F146 is the residue to know on this target. It is a phenylalanine on a helix, next to P145, and it offers a binder a broad, greasy, aromatic surface. A second helix runs alongside, carrying L106, H107, L110, R111, N114 and Y118, so the site is an oily patch with a polar rim. The target is retinaldehyde-binding protein 1 from the springtail *Orchesella cincta*, possibly one domain of it.

Target sequence: MQERDGIAEIRSLLNAFPTEPIDVIGQLKKYGVVGMLKARDKLGRRILFLNAEKWDPDEISSEQMTIMGLYLLERGLRDDDMMTNGIVFIHSCSGMGLKHAKLYTLHKTLRIINICWYSYPLKVKGIYYVNVPIYLVYLYKLVKPFLTSKFKERLKLSTKDNTFETLHENLSPDLLPKCVGGILEDEEAFDWEFLETKL

The binder is a nanobody, numbered sequentially along the chain shown. Three loops, CDR1 to CDR3, make most of its contacts. In the starting design V33, F37, V50, A97, L99 and I107 all touch the target's F146, Y32 covers L106, H107 and L110, and F52 sits on L110, N114 and Y118.

Starting design: QVKLEESGGGLVQAGRSLRLSCAASEHTSRFYVVGWFRQAPGKERESVAVIFGEGGSISYADSVKGRFTISRDNAKKTLYLQMNSLKPEDTAVYYCAALSYSEGPDISWGQGTQVTVSS

Predicted complex (target, then binder):
């Protein structure tokens, strides 16, 4: 029952997407803001990565970001490894400013949590926010009491600039792009072949 | 400021049921999120059941799934927690809490109502 509340919303957003699936793939590759990494953690989990430094809100609206992220998750429903092992999410907040802050409203934050954590059939096994600006810390403190202990256990926020200790305790820098203290160039880190399977 | 007032607590025998009410100063449909929490002696407050926004998902703590049901009546401005098959481990002070559209991003807490489950 809980899983159904957000799935209809997800499908509605995908059906209302203004461009063809090929154009979404083109946008994902062009901007490089969000994508699936080639590497997996030691338990076989796929890693969905968002690099906010490459996110210009004047070029990519929050709706477009949501659609691109949901497209990747929808493709994940056909990936046996993701369905079996769950996923890990990394959100690099480096470069976020006032334009981004206006997009992280309380309403949108609670809606995304509801969809991705409570409604979507993929299990989220780790959530890493790094280089977190102070306004996201305040937003988290506000919603935190309403979250389950499992969610709070899996969510790691790092507010110290360029300090990736918690992330690297769980994911080797050898597997990660440079923007989060890893060694890989984006071309080495991201799995753009993941996008080539038809839905 | 949203005001929340719990009622319906008391002493109840294990295996029985109890229904808690939370009266709100505005319609519950105007909350970003609303829910029931509990705090047992010597423990931290934990979420029990939460409704995410108007028409949003409902989530339950694992320890109460299948036994507790959260619901709301917008016309009566009331949030409910139906607690069935009560166990001594459910003994706690129960609070309702909300984040409201109309008050800005601040959590409103009730004063709490004691639930004691005897074996």
């Amino acid at each position: 029952m809980q899983e159904r509340d957000g799935i209809a919303e997800i499908r509605s957003l995908l059906n209302a997407f203004p461009t063809e699936p090929i154009d979404v793939i083109g946008q994902l590759k062009k901007y490089g803001v969000v994508g699936m990494l080639k590497a997996r953690d030691k338990l076989g989990r796929r890693i969905l990565f968002l690099n906010a430094e490459k996110w210009d809100p004047d070029e990519i609206s929050s709706e477009q970001m949501t659609i691109m992220g949901l497209y990747l998750l929808e493709r994940g429903l056909r990936d046996d490894d993701m369905m079996t092992n769950g996923i890990v999410f990394i959100h690099s907040c480096s470069g976020m400013g006032l334009k981004h802050a206006k997009l992280y409203t309380l309403h949108k934050t609670l809606r995304i949590i509801n969809i991705c954590w409570y409604s979507y059939p993929l299990k989220v096994k780790g959530i890493y926010y790094v280089n977190v600006p102070i306004y996201l810390v305040y937003l988290y403190k506000l919603v935190k009491p309403f979250l389950t202990s499992k969610f709070k256990e899996r969510l790691k926020l790092s507010t110290k600039d360029n300090t990736f200790e918690t992330l690297h305790e769980n994911l080797s820098p050898d597997l990660l792009p440079k923007c989060v203290g890893g060694i890989l160039e984006d071309e080495e880190a991201f799995d753009w072949e993941f996008l080539e399977t038809k839905l | 400021q949203v005001k929340l007032e719990e009622s319906g607590g008391g002493l109840v025998q294990a295996g029985r049921s109890l229904r808690l009410s939370c009266a709100a100063s505005e319609h519950t449909s105007r909350f970003y999120v609303v829910g029931w929490f509990r705090q047992a002696p010597g423990k931290e407050r934990e979420s029990v059941a939460v409704i995410f926004g108007e028409g949003g998902s409902i989530s339950y703590a694992d320890s109460v799934k299948g036994r507790f049901t959260i619901s709301r009546d917008n016309a009566k401005k009331t949030l409910y927690l139906q607690m069935n098959s009560l166990k001594p481990e459910d003994t706690a002070v129960y609070y309702c809490a909300a984040l409201s559209y109309s008050e800005g991003p601040d959590i409103s807490w009730g004063q709490g109502t004691q639930v004691t489950v005897s074996s």

Structures and binding outcomes alike come from a structure prediction model; none was measured in a laboratory. Every swap below is in the nanobody, and each candidate is compared with the reference, the best design so far.

## F52W and I58L

Can a bigger aromatic ring in CDR2 cover more of the target? This candidate makes two swaps, F to W at position 52 and I to L at position 58. F52 packs on the target's L110, N114 and Y118, while I58 offers only a backbone hydrogen bond to Q2.

The pair is predicted to improve binding, and it becomes the reference. W52 keeps all three old contacts and adds I113, V143, F146 and L147, plus a backbone hydrogen bond to N114. L58 loses the link to Q2. The larger nonpolar surface of tryptophan probably helps, though the two swaps were not tested apart.

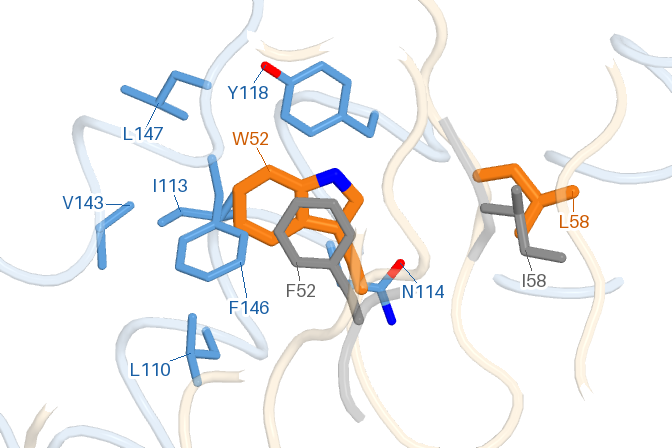
F52W and I58L in close-up, old side chains gray, new ones orange and target residues blue, including L110, N114, Y118 and F146. The close-ups each come from a single predicted structure, whose polar contacts are dashed; the text goes by what most predictions agree on, which may be fewer bonds.

## Y32L, G35K and A97L

Does the site accept more aliphatic bulk, and a lysine near its center? The swaps are Y to L at position 32, G to K at 35 and A to L at 97. Y32 packs on the target's L106, H107 and L110, G35 just grazes F146, and A97 packs on F146.

This candidate ranks far lower, so the reference stands. The model finds no placement it trusts, which leaves no new contacts to read. One plausible strain is a long, charged lysine arriving where glycine had sat beside a phenylalanine, but the three swaps came together.

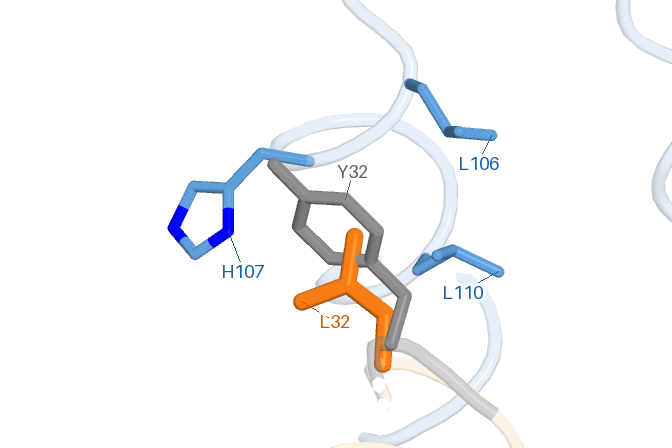
Y32L, with the variant laid onto the earlier design's pose, near target residues L106, H107 and L110.

## W52F, G55D and P105A

What if position 52 returns to phenylalanine while its neighborhood changes? The swaps are W to F at position 52, G to D at 55 and P to A at 105. W52 has the wide set of contacts described above, G55 has no steady contact, and P105 in CDR3 packs on the target's L142.

The candidate is a far poorer predicted binder and is dropped. No dependable pose emerges. Phenylalanine was already workable at 52 in the starting design, so it is unlikely to be the whole explanation, and the contacts don't say what is.

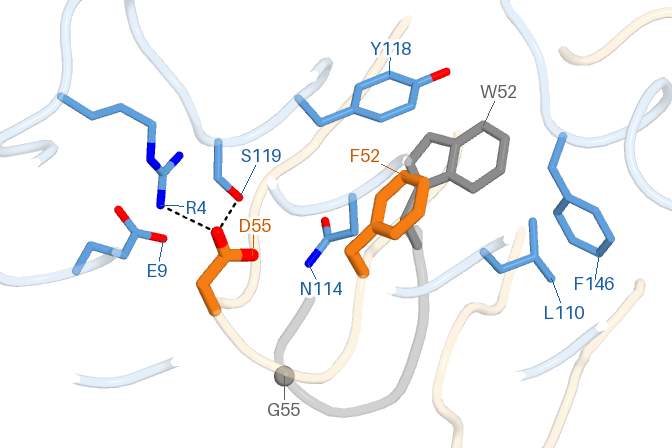
W52F and G55D in close-up, with target residues including E9, L110, N114, Y118 and F146.

## Y32V, G35L and L99D

Can CDR3 carry an acid into the oily patch? Here Y becomes V at position 32, G becomes L at 35 and L becomes D at 99. Y32 lies over the target's L106, H107 and L110, G35 only brushes F146, and L99 packs on L106, L110 and F146.

Binding is predicted to be severely impaired, and the reference is unchanged. The interface can no longer be modelled with confidence. A negative charge among three nonpolar neighbors is a likely contributor, although the other two swaps may share the blame.

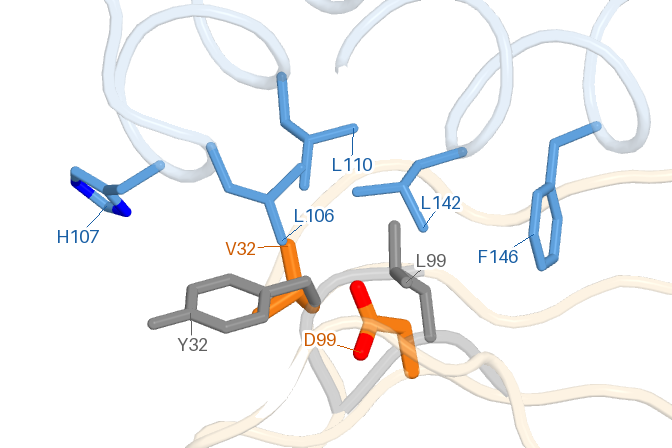
L99D and Y32V, with the variant laid onto the earlier design's pose, near target residues L106, H107, L110, L142 and F146.

## G55S, S57T and I107W

Would a large ring in CDR3 suit the target's P145 and F146? I107 packs on both, and this candidate swaps it from I to W. It also swaps G to S at position 55, which has no steady contact, and S to T at position 57, which hydrogen-bonds to N114 and S119.

It ranks far lower than the reference, which is kept. Again the model commits to no pose. Tryptophan is much larger than isoleucine and may not fit the space at 107, but S57 was altered too, and nothing here separates them.

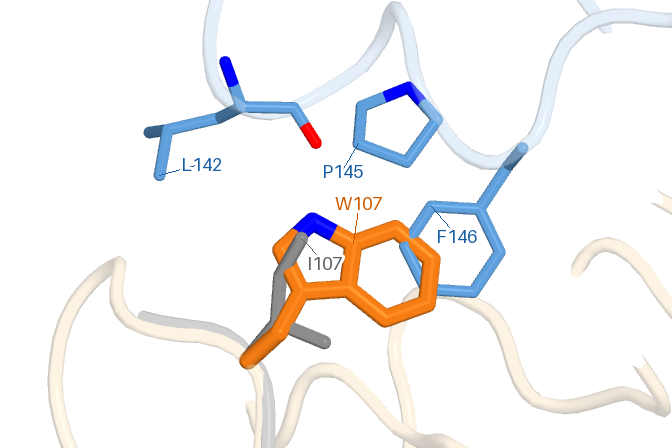
I107W, with the variant laid onto the earlier design's pose, near target residues L142, P145 and F146.

## G35L, L99N and P105F

If not an acid at position 99, how about a neutral polar side chain? The swaps are G to L at position 35, L to N at 99 and P to F at 105. L99 still packs on the target's L106, L110 and F146, P105 on L142, and G35 hardly meets F146.

The result is a far poorer predicted binder, and none of the swaps is kept. No reliable pose is found. Asparagine is polar where its surroundings are mostly nonpolar, which fits the outcome, yet G35L and P105F could matter as much.

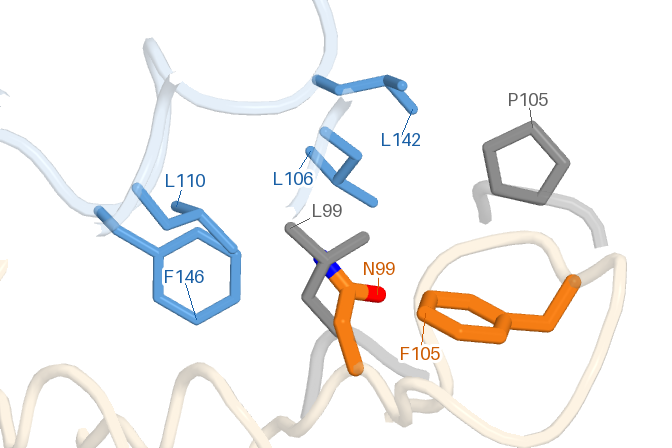
L99N and P105F, with the variant laid onto the earlier design's pose, near target residues L106, L110, L142 and F146.

## V50I, S59R and Y101H

Can a longer, charged side chain reach the polar rim? This candidate swaps S to R at position 59, where serine packs on the target's Y118. It also swaps V to I at 50, which packs on F146, and Y to H at 101, which has no steady contact.

It ranks higher and becomes the new reference. R59 keeps Y118 and adds hydrogen bonds to N114 and S119; I50 stays on F146, and H101 only skims H107. The whole pose shifts, bringing Y32 to E9 and R111. Arginine's reach and hydrogen-bonding capacity probably help, though the credit is shared.

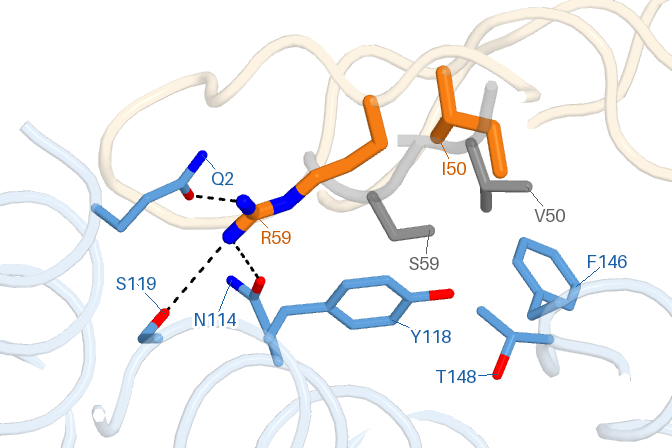
S59R and V50I in close-up, with target residues including N114, Y118, S119 and F146.

## W52F, G55D and P105S

Do W to F at position 52 and G to D at position 55 fare differently in this new setting, now with P to S at position 105? W52 packs on the target's L110, I113, N114, Y118 and F146 and hydrogen-bonds to the backbone of L110. G55 skims D5 and A8, and P105 skims L106.

This time the candidate is a better predicted binder, and all three swaps are carried forward. F52 keeps L110, N114 and Y118. D55 hydrogen-bonds to N114 despite lying near the like-charged E9, and S105 makes only slight contact. Y32 now hydrogen-bonds to the backbone of H107. The added polar links may outweigh the lost ring surface. Both the background and the swap at 105 differ from the earlier attempt, so the reversal has no single explanation.

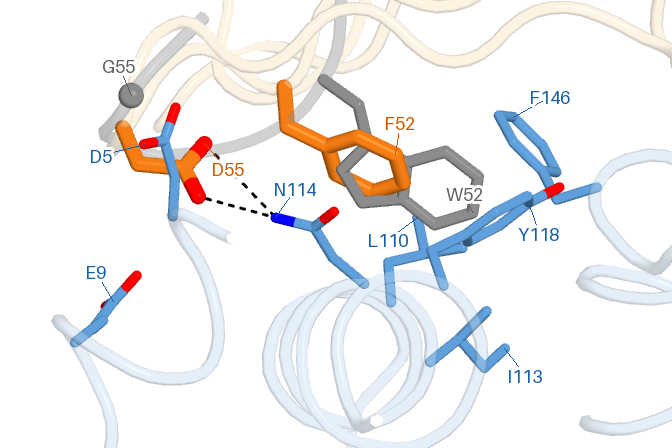
W52F and G55D in close-up, with target residues including E9, L110, N114, Y118 and F146.

## F52Q, R59Y and I107L

Could a polar chain at 52 and a ring at 59 trade roles? The swaps are F to Q at position 52, R to Y at 59 and I to L at 107. F52 packs on the target's L110, N114 and Y118, R59 hydrogen-bonds to N114 and S119 while packing on Y118, and I107 packs on L106 and F146.

Binding is predicted to suffer badly, so the reference remains. The pose is lost. Glutamine gives up the aromatic surface that F52 lays on L110 and Y118, a likely cost, but the share of each swap is unknown.

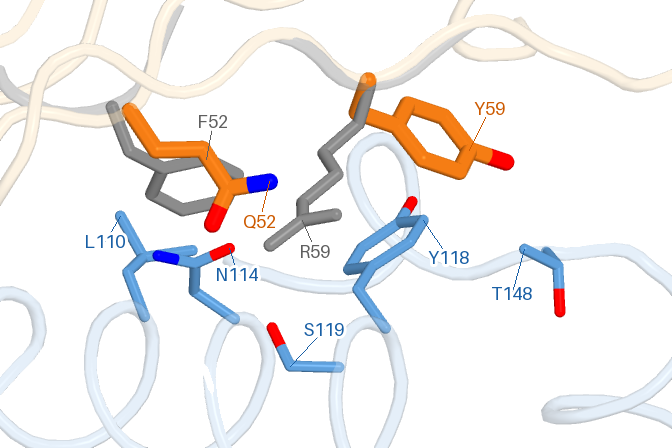
F52Q and R59Y, with the variant laid onto the earlier design's pose, near target residues L110, N114, Y118, S119 and T148.

## Y32K, L99I and S100R

Can two positive charges join the rim? This candidate swaps Y to K at position 32, L to I at 99 and S to R at 100. Y32 packs on the target's H107 and hydrogen-bonds to its backbone, L99 packs on L106 and H107, and S100 makes a backbone hydrogen bond to H107.

It ranks level with the reference, which therefore stays in place. K32 still packs on H107 and I99 on L106, while R100 has no steady contact. The pose moves: E54 gives up its salt bridge with R111 and hydrogen-bonds to H107, and S102 bonds to T105 and H107. Gains and losses seem to balance.

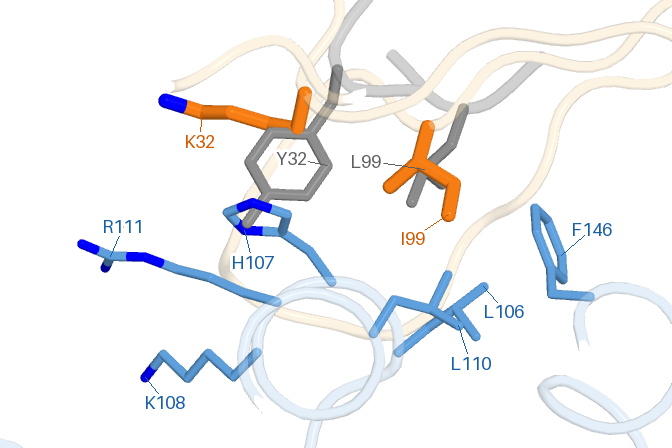
L99I and Y32K in close-up, with target residues including L106, H107, L110, R111 and F146.

## Y32W, D55Y and S100E

Are larger rings welcome at 32 and 55? Y to W at position 32 and D to Y at 55 join S to E at 100. Y32 and S100 both hydrogen-bond to the target's H107, and D55 bonds to N114 while sitting close to E9.

The candidate ranks lower, and the reference holds. W32 spreads over H107, L110 and R111, Y55 reaches E9 and S12, and E100 keeps its backbone bond. However, Y32's bond to H107 and the bonds from D55 and S57 to N114 are gone. More ring surface apparently doesn't repay those lost polar links.

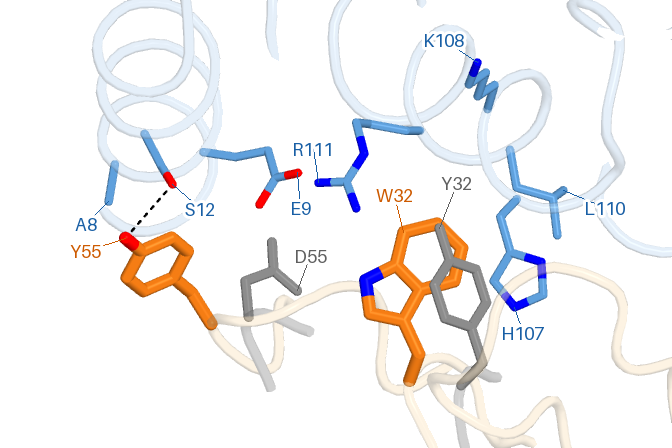
Y32W and D55Y in close-up, with target residues including E9, S12, H107, L110 and R111.

## R59K and L99W

Is any positive charge good enough at position 59? This candidate swaps R to K there, and L to W at position 99. R59 hydrogen-bonds to the target's N114 and S119 and packs on Y118, and L99 packs on L106 and H107.

It is a far poorer predicted binder, and both swaps are discarded. No confident arrangement survives. Tryptophan is much bulkier than leucine and may crowd the space at 99, but lysine also has fewer hydrogen-bonding groups than arginine. The two effects can't be told apart.

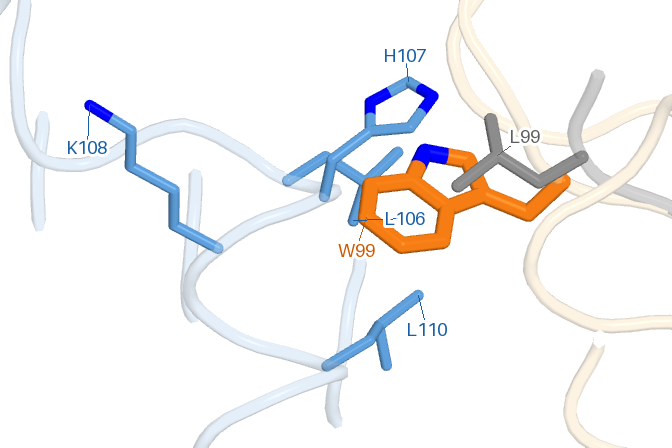
L99W, with the variant laid onto the earlier design's pose, near target residues L106, H107, K108 and L110.

## Y32L, I50V and R59S

How much do the polar contacts at 32 and 59 matter? The swaps are Y to L at position 32, I to V at 50 and R to S at 59. Y32 bonds to the backbone of the target's H107, I50 packs on F146, and R59 holds N114, S119 and Y118.

The candidate ranks far lower and is not adopted. L32 packs on H107, L110 and R111, V50 stays on F146, and S59 touches only T148. The pose shifts, and a framework salt bridge from E44 to K144 disappears. Losing the hydrogen bonds from 32 and 59 is the likeliest cost.

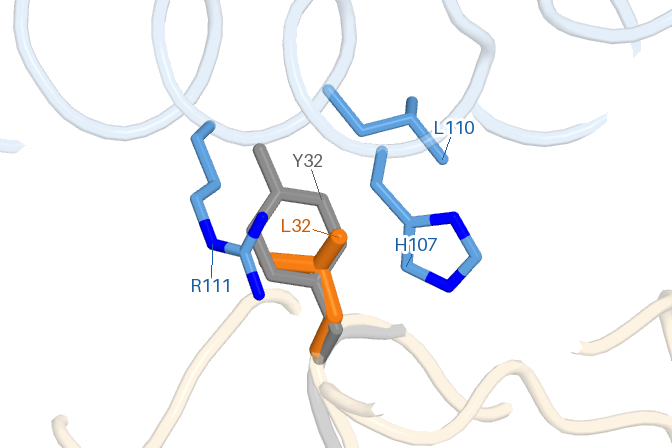
Y32L, with the old binder laid onto the new pose, near target residues H107, L110 and R111.

## Y32D, V33E and D55T

Might acids in CDR1 engage the target's H107? The swaps are Y to D at position 32, V to E at 33 and D to T at 55. Y32 already bonds to H107, V33 packs on L110 and F146, and D55 bonds to N114.

Binding is predicted to be much impaired, leaving the reference as it was. D32 and E33 do both hydrogen-bond to H107, but E33 no longer touches F146, T55 barely meets E9, and the salt bridge between E54 and R111 is lost. A charge in V33's nonpolar spot probably costs more than the new bonds return.

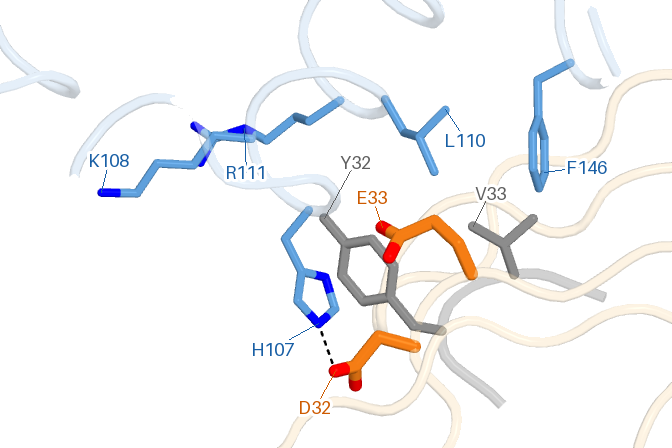
V33E and Y32D in close-up, with target residues including H107, L110, R111 and F146.

## Y32Q, E54Y and S105F

Can a ring replace the acid that faces R111? E54 packs on that target arginine and forms a salt bridge with it, and this candidate swaps it from E to Y. It also swaps Y to Q at position 32, which bonds to H107, and S to F at 105, which lightly touches L106 and H107.

It ranks far below the reference, which is retained. The model offers no pose to rely on. Tyrosine can't supply the negative charge that pairs with R111, a reasonable partial explanation among three simultaneous swaps.

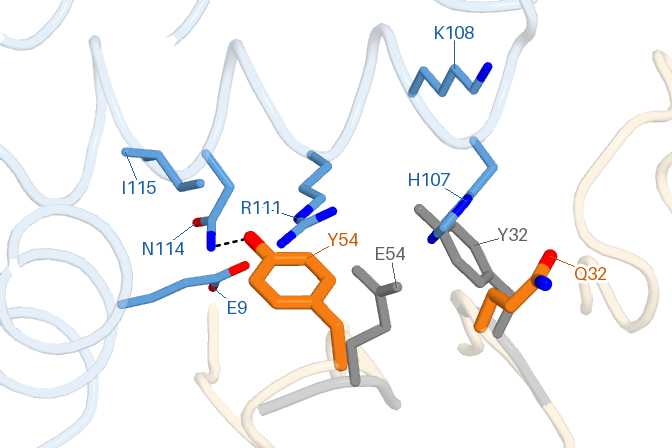
E54Y and Y32Q in close-up, with target residues including E9, H107, R111 and N114.

## Y32D, R59S and E103G

What happens when the side chains at 32, 59 and 103 are all cut back? The swaps are Y to D at position 32, R to S at 59 and E to G at 103. Y32 packs on and bonds to the target's H107, R59 bonds to N114 and S119, and E103 just brushes T105 and H107.

The candidate is a far poorer predicted binder, and nothing is carried forward. Its pose can't be trusted. Serine is too short to replace arginine's reach, which may explain part of the drop.

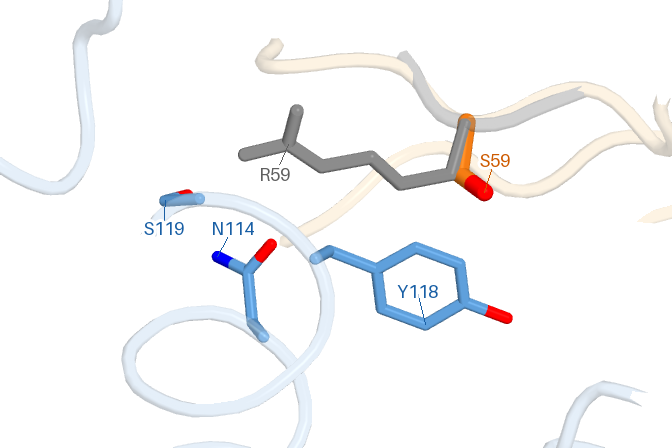
R59S, with the variant laid onto the earlier design's pose, near target residues N114, Y118 and S119.

## F52E and E54R

Can CDR2 reverse its chemistry, with an acid at 52 and a base at 54? F52 packs on the target's L110, N114 and Y118, and E54 forms a salt bridge with R111. The swaps are F to E at position 52 and E to R at position 54.

This candidate ranks far lower, and the reference is kept. E52 retains only N114, and R54 sits close to the like-charged R111. Hydrogen bonds from D55 and S57 to N114 vanish as well. Lost nonpolar contact and charge repulsion both fit the result.

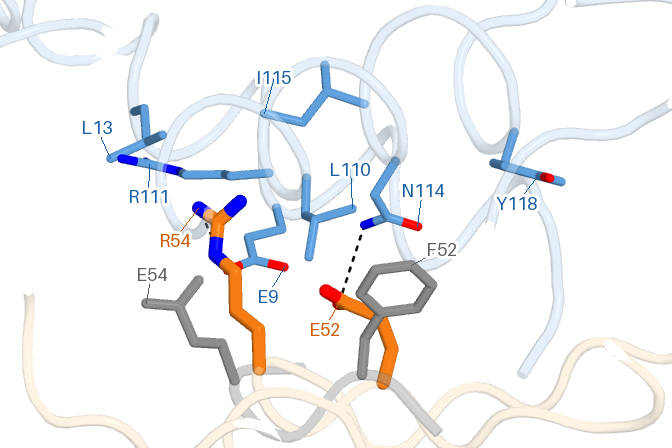
F52E and E54R in close-up, with target residues including E9, L110, R111, N114 and Y118.

## The best design

The overall best is the candidate that brought in F52, D55 and S105 together. It ranks far higher than the starting design and differs from it by V50I, G55D, I58L, S59R, Y101H and P105S. Position 52 is back to its original phenylalanine.

Final design: QVKLEESGGGLVQAGRSLRLSCAASEHTSRFYVVGWFRQAPGKERESVAIIFGEDGSLRYADSVKGRFTISRDNAKKTLYLQMNSLKPEDTAVYYCAALSHSEGSDISWGQGTQVTVSS

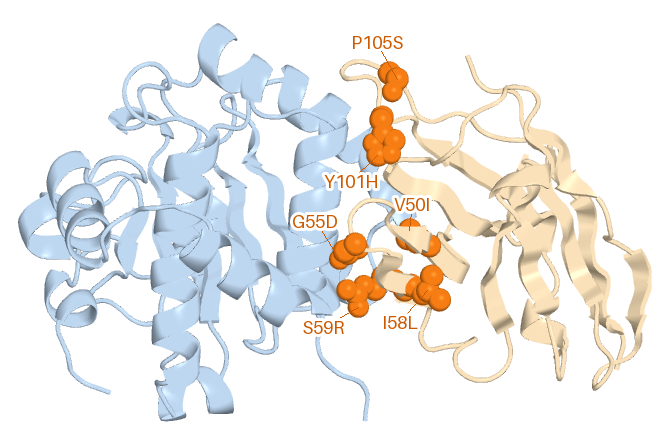
The whole final complex, target pale blue and binder pale orange, with side chains that differ from the start as orange spheres.

## What this target wants from a binder

The predictions favor a nonpolar core with polar contacts around it. V33, F37, I50 and I107 gather on the target's F146, and small or branched aliphatic side chains serve well at 33, 50 and 107. Position 99 favors leucine, with isoleucine tolerated in one mixed candidate; D, N and W all appear in candidates that fall far behind. Position 52 favors an aromatic ring on L110 and Y118. Both F and W appear in successful designs, while Q and E do not.

Around that core, the predictions favor arginine at 59 for N114 and S119, glutamate at 54 for R111, and aspartate at 55 for N114. Tyrosine at 32 supplies a hydrogen bond to the backbone of H107; lysine there came out level, while every other replacement tried sits in a lower-ranking candidate.

The things to avoid are charges in the oily center, a positive charge facing R111, and extra bulk at 35 or 107. Because every candidate combined swaps, these are leanings for single positions, not proofs.